# Side-chain edits in a minibinder for a colicin D immunity protein domain

The target was a colicin D immunity protein domain-containing protein from a Deltaproteobacteria bacterium; the sequence used may represent only one domain. Its site was largely helical, with the hydrophobic Leu34, Phe37, Phe49 and Phe56 set among Lys38 and many acidic residues, including Glu30, Glu46, Asp53 and Asp58.

Target sequence: MTKRQKECLREYITLLRDFVAGKIDSAAFETSYLKKFKTEETELPEFAFLALDRLFADVDAYCGDINLRPSTLDGIGDEELRTSAKRALSQLAQIA

The starting design, an 84-residue minibinder, met this site mainly through its first two helices.

Starting sequence: SMSRRLRRRKALQAFIVDAVEEVKKANPKVVAELKAKSRQLFGDDSKNKEHIELHREFLIKAFGDKEKAEKVFEEIKEKWLPGQ

Modelled complex:
């Protein structure tokens, strides 16, 4: 990986660690992650991109408002989002 | 480095983020259904057109005005998915 790719991964790892540690809540993580991923100009190695892409699916599906998330729909709540973030963090930390 | 397939996937995801934001602004009550249906289409490149169409349909549902919703849809689509 180039220096820019390594720095990019560390930025994602920092965001993931902050969320997993509870320094930011799910809503703040959702906003920050989606903005960073949407505007990402660094072309990461395929393994790293796929880990972030898998996480994106869960962040995009996240709905924190229980009144807007009927129990019959497949959705992502706070616990599932945290689990997904922990998985992505583990995957990225292995290559950082 | 990213393949052409992964670059297209990233562009689709950027489109989705902007489309969901517009749906949420117009009518947050339909966002959970959109998110659940969108999740079912994720990861299958053969379904990308269906995925884009889902967001068009939910923009229409959220705005309650087909003409306004389709204008917003086309602006976001041109931004992230030109020529698609």
């Amino acid at each position: 990986m180039t220096k820019r790719q390594k720095e990019c991964l560390r930025e994602y790892i920092t965001l993931l660690r902050d969320f997993v540690a509870g320094k930011i809540d799910s809503a703040a993580f959702e906003t920050s992650y989606l903005k960073k991923f949407k505007t990402e100009e660094t072309e990461l190695p395929e393994f790293a991109f796929l880990a972030l892409d898998r996480l994106f699916a869960d962040v995009d599906a996240y709905c924190g408002d229980i009144n807007l998330r009927p129990s019959t729909l497949d959705g992502i709540g706070d616990e599932e989002l945290r689990t997904s973030a922990k998985r992505a963090l583990s995957q990225l930390a292995q290559i950082a | 480095s990213m393949s052409r397939r992964l670059r297209r996937r990233k562009a689709l995801q950027a489109f989705i983020v902007d489309a969901v934001e517009e749906v949420k602004k117009a009518n947050p009550k339909v966002v959970a259904e959109l998110k659940a249906k969108s999740r079912q289409l994720f990861g299958d490149d053969s379904k990308n057109k269906e995925h884009i169409e889902l967001h068009r349909e939910f923009l229409i549902k959220a705005f309650g005005d087909k003409e306004k919703a389709e204008k917003v849809f086309e602006e976001i689509k041109e931004k992230w998915l030109p020529g698609q």

All structures, and all judgements of whether binding rose, fell or held, were computed rather than measured. Each trial edited the best design so far, called the reference, and was compared with it. Below, residues are the binder's unless assigned to the target.

## Trial 1: glutamate at 1, leucine at 32

With glutamate in place of Ser1 and leucine in place of Ala32, predicted association deteriorated. The N-terminal serine had only brushed the target, and glutamate found no lasting partner. Leu32, in helix 2, packed against target Arg69 and Pro70, but Met2 lost its hold on target Glu43 and Phe49. Neither edit could be blamed individually.

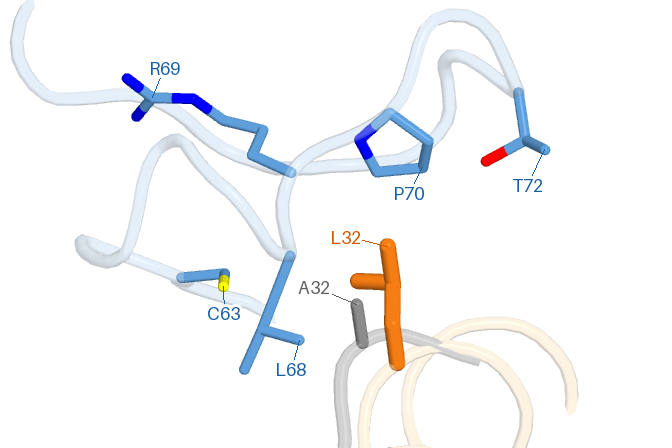
Leucine in place of Ala32 near target Leu68, Arg69 and Pro70, with the old side chain gray, the new one orange and target residues blue. Here and below, any dashes link polar atoms that lie close in one sampled model; the text follows the consensus of the predictions, so the two can differ.

## Trial 2: leucine at 40

Leucine in place of Gln40 was likely neutral for predicted binding. This helix 2 glutamine had grazed target Asp74, and leucine made no persistent contact, so little seemed to be at stake.

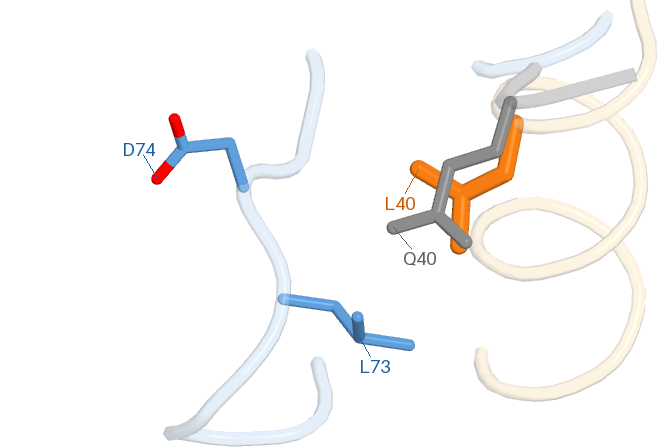
Leucine in place of Gln40, with target Leu73 and Asp74.

## Trial 3: phenylalanine at 9

For phenylalanine in place of Arg9, computed binding was sharply down. The arginine, in helix 1, had formed a salt bridge with target Asp53. The ring rested against target Phe49 instead, apparently a poor exchange that left the carboxylate without a positive partner.

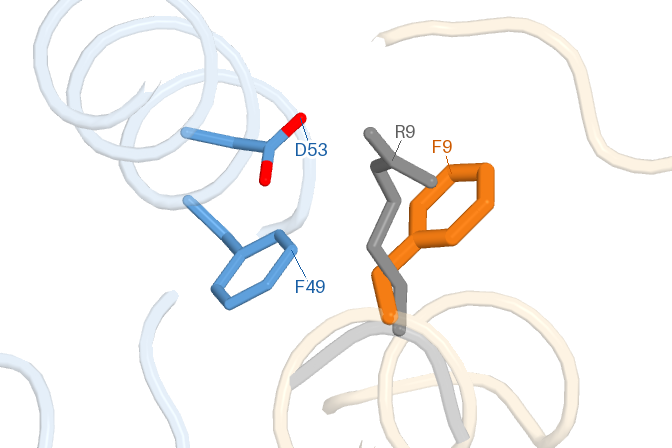
Phenylalanine in place of Arg9, with target Phe49 and Asp53.

## Trial 4: tyrosine at 6

With tyrosine in place of Leu6, modelled association weakened. Leucine had packed from helix 1 against target Glu46 and Phe49. Tyrosine kept the latter but shifted toward target Glu43 and hydrogen-bonded to the backbone of target Thr42. A flexible aliphatic side chain perhaps fitted here better than a broad ring.

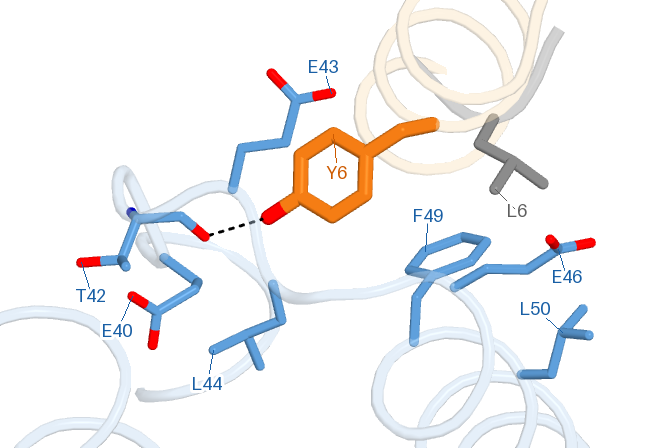
Tyrosine in place of Leu6, with target Thr42, Glu43, Glu46 and Phe49.

## Trial 5: leucine at 84

Leucine in place of Gln84 was expected to be neutral for binding. Neither side chain engaged the target from this C-terminal position.

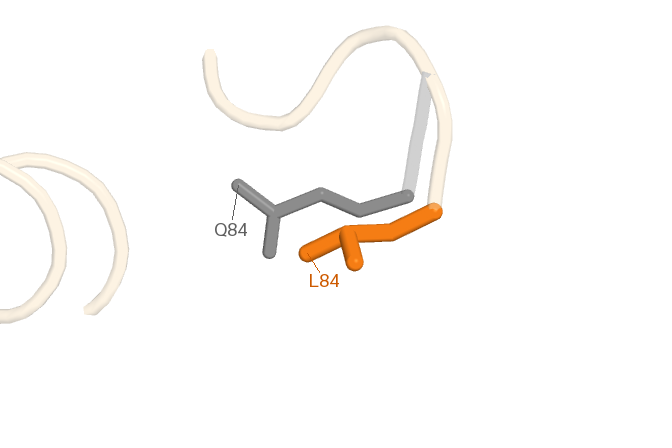
Leucine in place of Gln84, with no target residue close enough to draw.

## Trial 6: glutamate at 39

For glutamate in place of Arg39, predicted binding fell steeply. From helix 2, arginine had bridged to target Asp58 and lain against target Ala61 and Ile76. Glutamate retained only the alanine contact and brought its negative charge close to the aspartate, making repulsion a plausible cause.

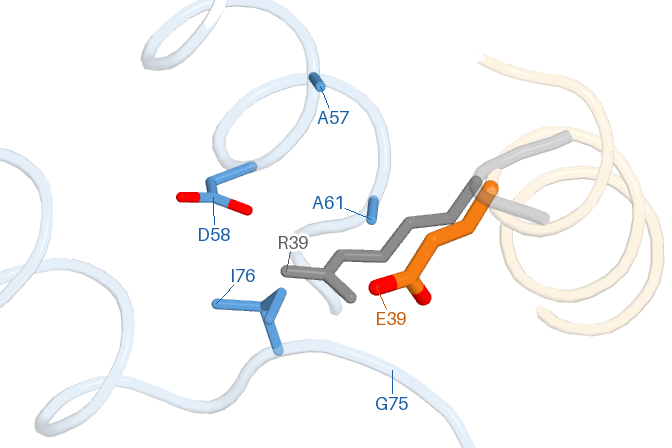
Glutamate in place of Arg39, with target Asp58, Ala61 and Ile76.

## Trial 7: arginine at 35

With arginine in place of Lys35, computed association deteriorated greatly. Both side chains, in helix 2, formed a salt bridge with target Glu30, hydrogen-bonded to the backbone of target Asp60 and Tyr62, and packed on target Asp60 and Ala61. The contacts therefore did not explain the loss, although lysine's compact ammonium group may have fitted better.

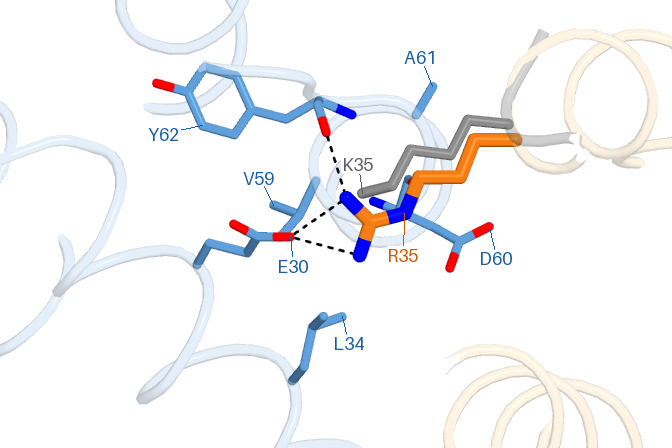
Arginine in place of Lys35, with target Glu30, Asp60, Ala61 and Tyr62.

## Trial 8: phenylalanine at 2, glutamate at 10

Phenylalanine in place of Met2, with glutamate in place of Lys10, was predicted to be strongly detrimental. Met2 had packed against target Glu43 and Phe49, whereas the ring merely skimmed target Leu44. In helix 1, Glu10 still met target Phe49 but lost the lysine's packing and backbone hydrogen bond with target Glu40. Reversing a charge beside an acidic loop probably hurt, but was not tested alone.

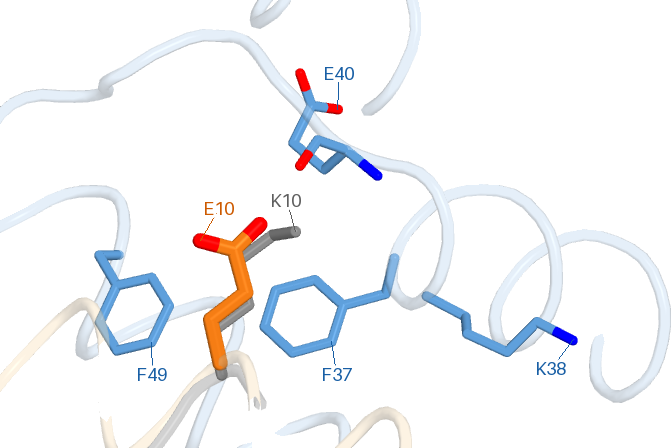
Glutamate in place of Lys10, with target Phe37, Lys38, Glu40 and Phe49.

## Trial 9: methionine at 14, arginine at 18

For methionine in place of Ala14 and arginine in place of Asp18, modelled binding was far down. Both lay in helix 1 near target Lys38. Methionine added packing on that lysine and target Phe37, while arginine abandoned the aspartate's salt bridge. Glu21 paired with the lysine instead, but Val17 and Trp80 lost contacts. Crowding, charge reversal or both could have been responsible.

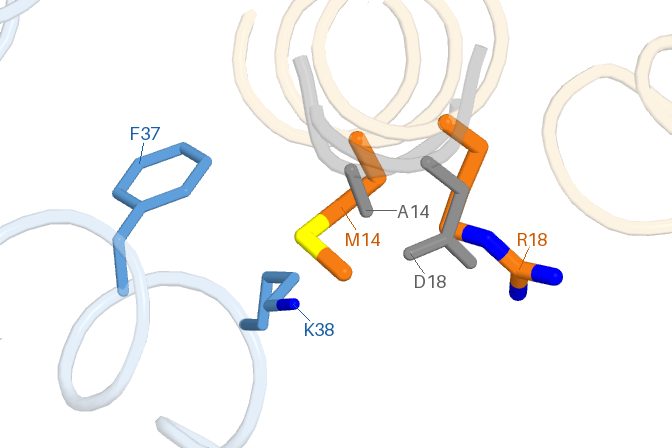
Methionine in place of Ala14 and arginine in place of Asp18, with target Phe37 and Lys38.

## Trial 10: isoleucine at 28, tyrosine at 42

With isoleucine in place of Pro28 and tyrosine in place of Phe42, predicted association worsened severely. In helix 2, the proline had lightly touched target Leu68, and the phenylalanine had packed against target Phe56 and Ala57. The variant could not be placed reliably on the target, so a poorly accommodated hydroxyl remained only a conjecture.

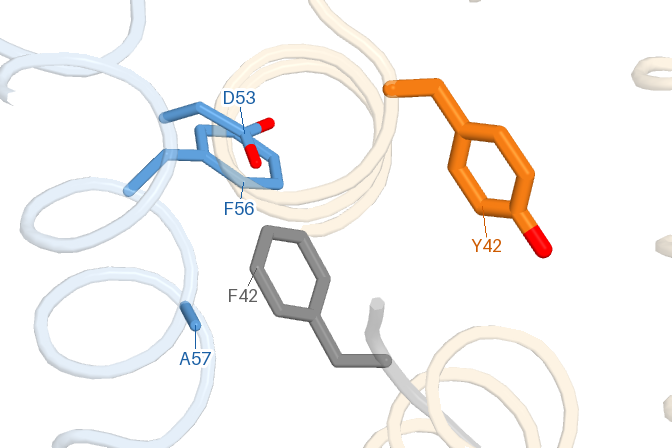
Tyrosine in place of Phe42, overlaid on the earlier design's pose, with target Asp53, Phe56 and Ala57.

## Trial 11: tryptophan at 14, alanine at 21

Tryptophan in place of Ala14, with alanine in place of Glu21, was computed to be highly detrimental. Both original helix 1 residues had lain at the edge of target Lys38, and no trustworthy binding arrangement emerged. Together with trial 9, this suggested limited room at position 14, though both trials carried a second edit.

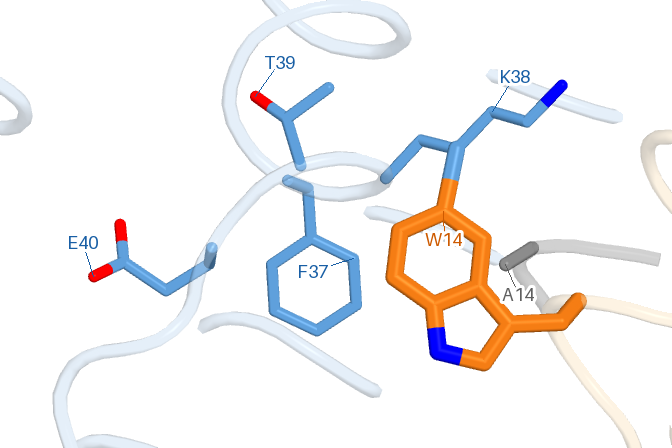
Tryptophan in place of Ala14, with target Phe37, Lys38, Thr39 and Glu40.

## Trial 12: isoleucine at 33 and 42

For isoleucine in place of both Glu33 and Phe42, predicted binding was up, and the variant became the reference. In helix 2, Glu33 had scarcely reached target Leu73, whereas Ile33 packed against it and target Pro70. Ile42 preserved the contacts with target Phe56 and Ala57, and Leu6 gained target Leu50. Better hydrophobic fit was a reasonable explanation, but the credit could not be divided.

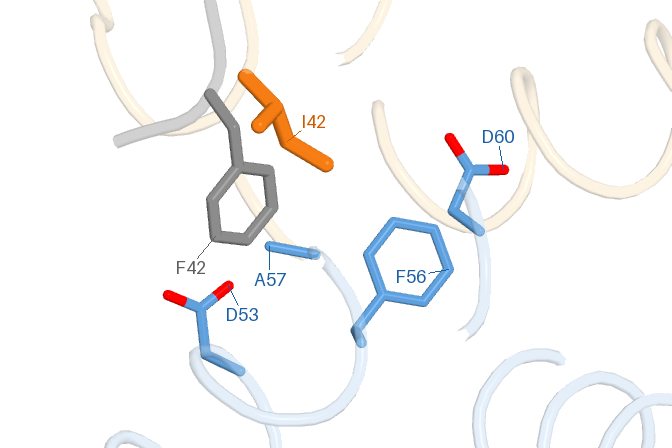
Isoleucine in place of Phe42, with target Asp53, Phe56, Ala57 and Asp60.

## Trial 13: arginine at 13

With arginine in place of Gln13, modelled association improved, and this design became the reference. The helix 1 side chain still packed against target Phe37 and Phe56, while its hydrogen bond to target Asp53 became a salt bridge. Arginine's long stem and charged tip apparently suited this mixed surface, although some packing by Leu6, Ile33 and Ala36 was lost.

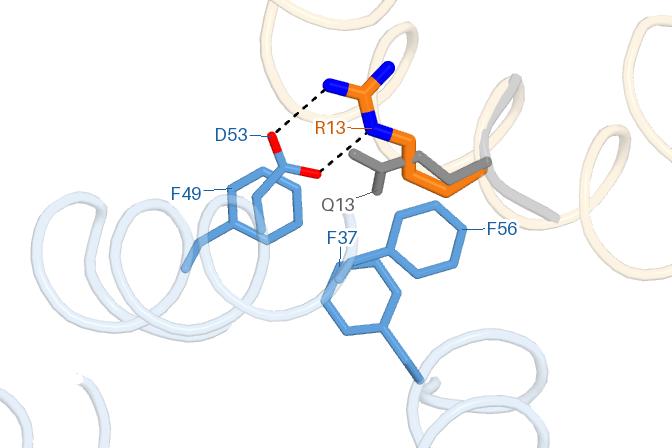
Arginine in place of Gln13, with target Phe37, Phe49, Asp53 and Phe56.

## Trial 14: lysine at 9, leucine at 16

Lysine in place of Arg9, with leucine in place of Ile16, was likely neutral for computed binding. Lysine stayed against target Phe49 but gave up the salt bridge to target Asp53. Further along helix 1, leucine only grazed target Phe56 and Asp60, as isoleucine had. Unlike in trial 3, position 9 stayed positive and Arg13 now paired with the aspartate, either of which might have cushioned the loss.

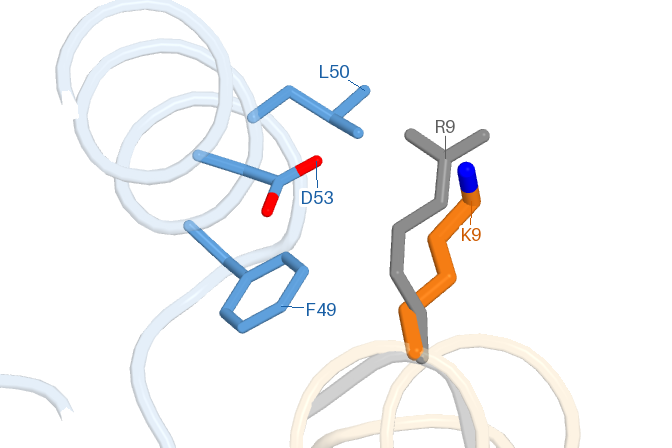
Lysine in place of Arg9, with target Phe49, Leu50 and Asp53.

## Trial 15: aspartate at 2, methionine at 6

For aspartate in place of Met2 and methionine in place of Leu6, predicted binding was flat. Aspartate surrendered the packing on target Glu43 and Phe49 and approached the like-charged target Glu46, perhaps tolerably in a terminal loop. Met6 reproduced leucine's contacts with target Glu46 and Phe49, consistent with an aliphatic preference.

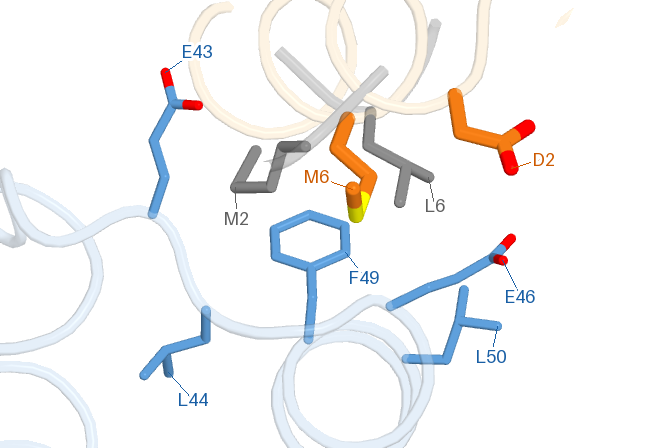
Methionine in place of Leu6 and aspartate in place of Met2, with target Glu43, Glu46 and Phe49.

## Trial 16: glutamate at 68

With glutamate in place of Lys68, computed association held. Neither residue made lasting target contact from helix 4, which probably made the charge reversal inconsequential.

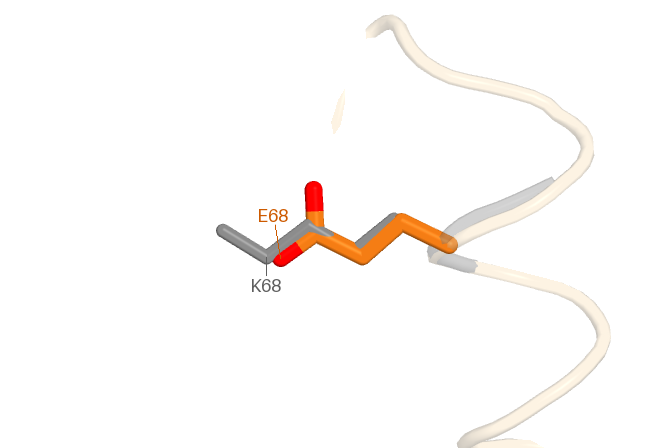
Glutamate in place of Lys68, with no target residue within drawing range.

## Trial 17: proline at 39

Proline in place of Arg39 was predicted to be neutral. It lost the salt bridge to target Asp58 and the packing on target Ile76, and only brushed target Ala61, while Ile16 and Lys35 gained contacts. The bridge thus seemed dispensable in this reference, suggesting that trial 6 had suffered mainly from the added negative charge.

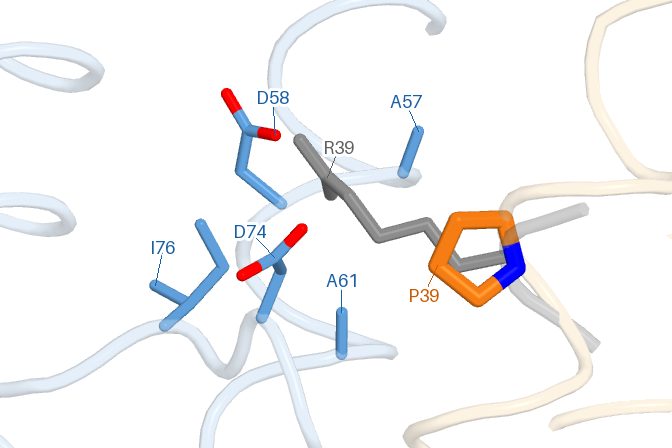
Proline in place of Arg39, with target Asp58, Ala61 and Ile76.

## Trial 18: glutamate at 2, asparagine at 13

For glutamate in place of Met2 and asparagine in place of Arg13, modelled binding dropped sharply. Glu2 lost methionine's packing and neared target Glu46, much like the aspartate tolerated in trial 15. Asn13 still met target Phe37 and Phe56 but offered target Asp53 only a hydrogen bond. This shorter, uncharged side chain was the likelier cause, though it was not isolated.

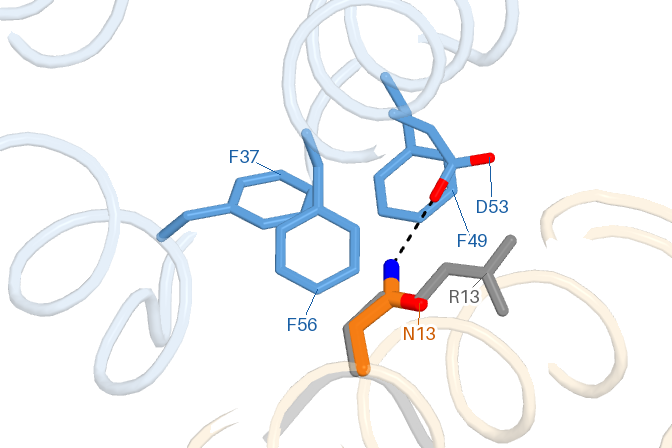
Asparagine in place of Arg13, with target Phe37, Phe49, Asp53 and Phe56.

## Trial 19: glutamate at 40

With glutamate in place of Gln40, predicted association was essentially unchanged. As with leucine, the faint contact with target Asp74 disappeared, marking the position as probably peripheral.

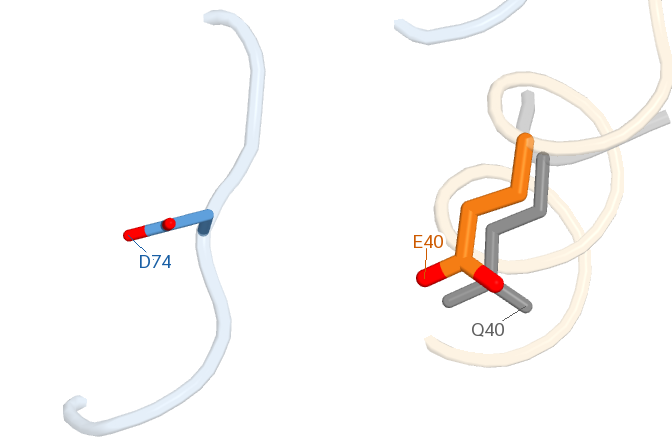
Glutamate in place of Gln40, with target Asp74.

## The final design and the target's preferences

The best design came from trial 13 and carried arginine in place of Gln13 and isoleucine in place of Glu33 and Phe42. Its interface was modelled with confidence, and it was predicted to bind far better than the starting design.

Final sequence: SMSRRLRRRKALRAFIVDAVEEVKKANPKVVAILKAKSRQLIGDDSKNKEHIELHREFLIKAFGDKEKAEKVFEEIKEKWLPGQ

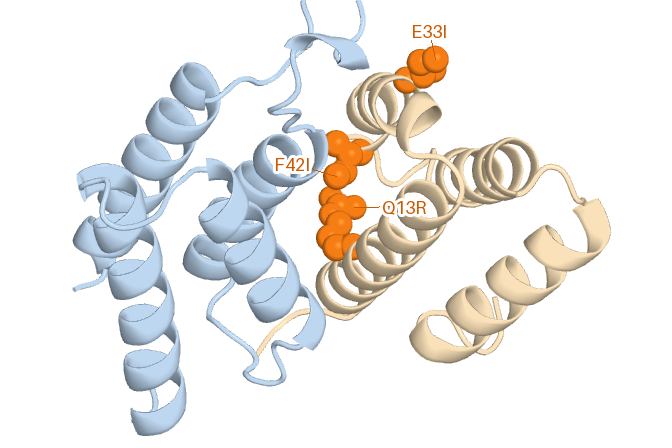
The final complex, with the target pale blue, the binder pale orange and side chains differing from the start as orange spheres.

The predictions favored long, positive side chains on helix 1: arginine at 13, spanning target Phe37, Phe56 and Asp53, and arginine or lysine at 9. On helix 2 they favored lysine specifically at 35, between target Glu30 and backbone groups. Aliphatic residues suited position 6, against target Phe49, and the pair at 33 and 42, although only Ile42 kept steady contact in the final model. Val17, never edited, also packed against target Phe56. Paired edits gave more tentative support for keeping Lys10, a small residue at 14, and Asp18 opposite target Lys38.

The predictions disfavored an acid at 39, arginine at 35, and the aromatic rings tried at 6 and 9. Positions 40, 68 and 84 tolerated the edits tried and appeared to contribute little to the interface.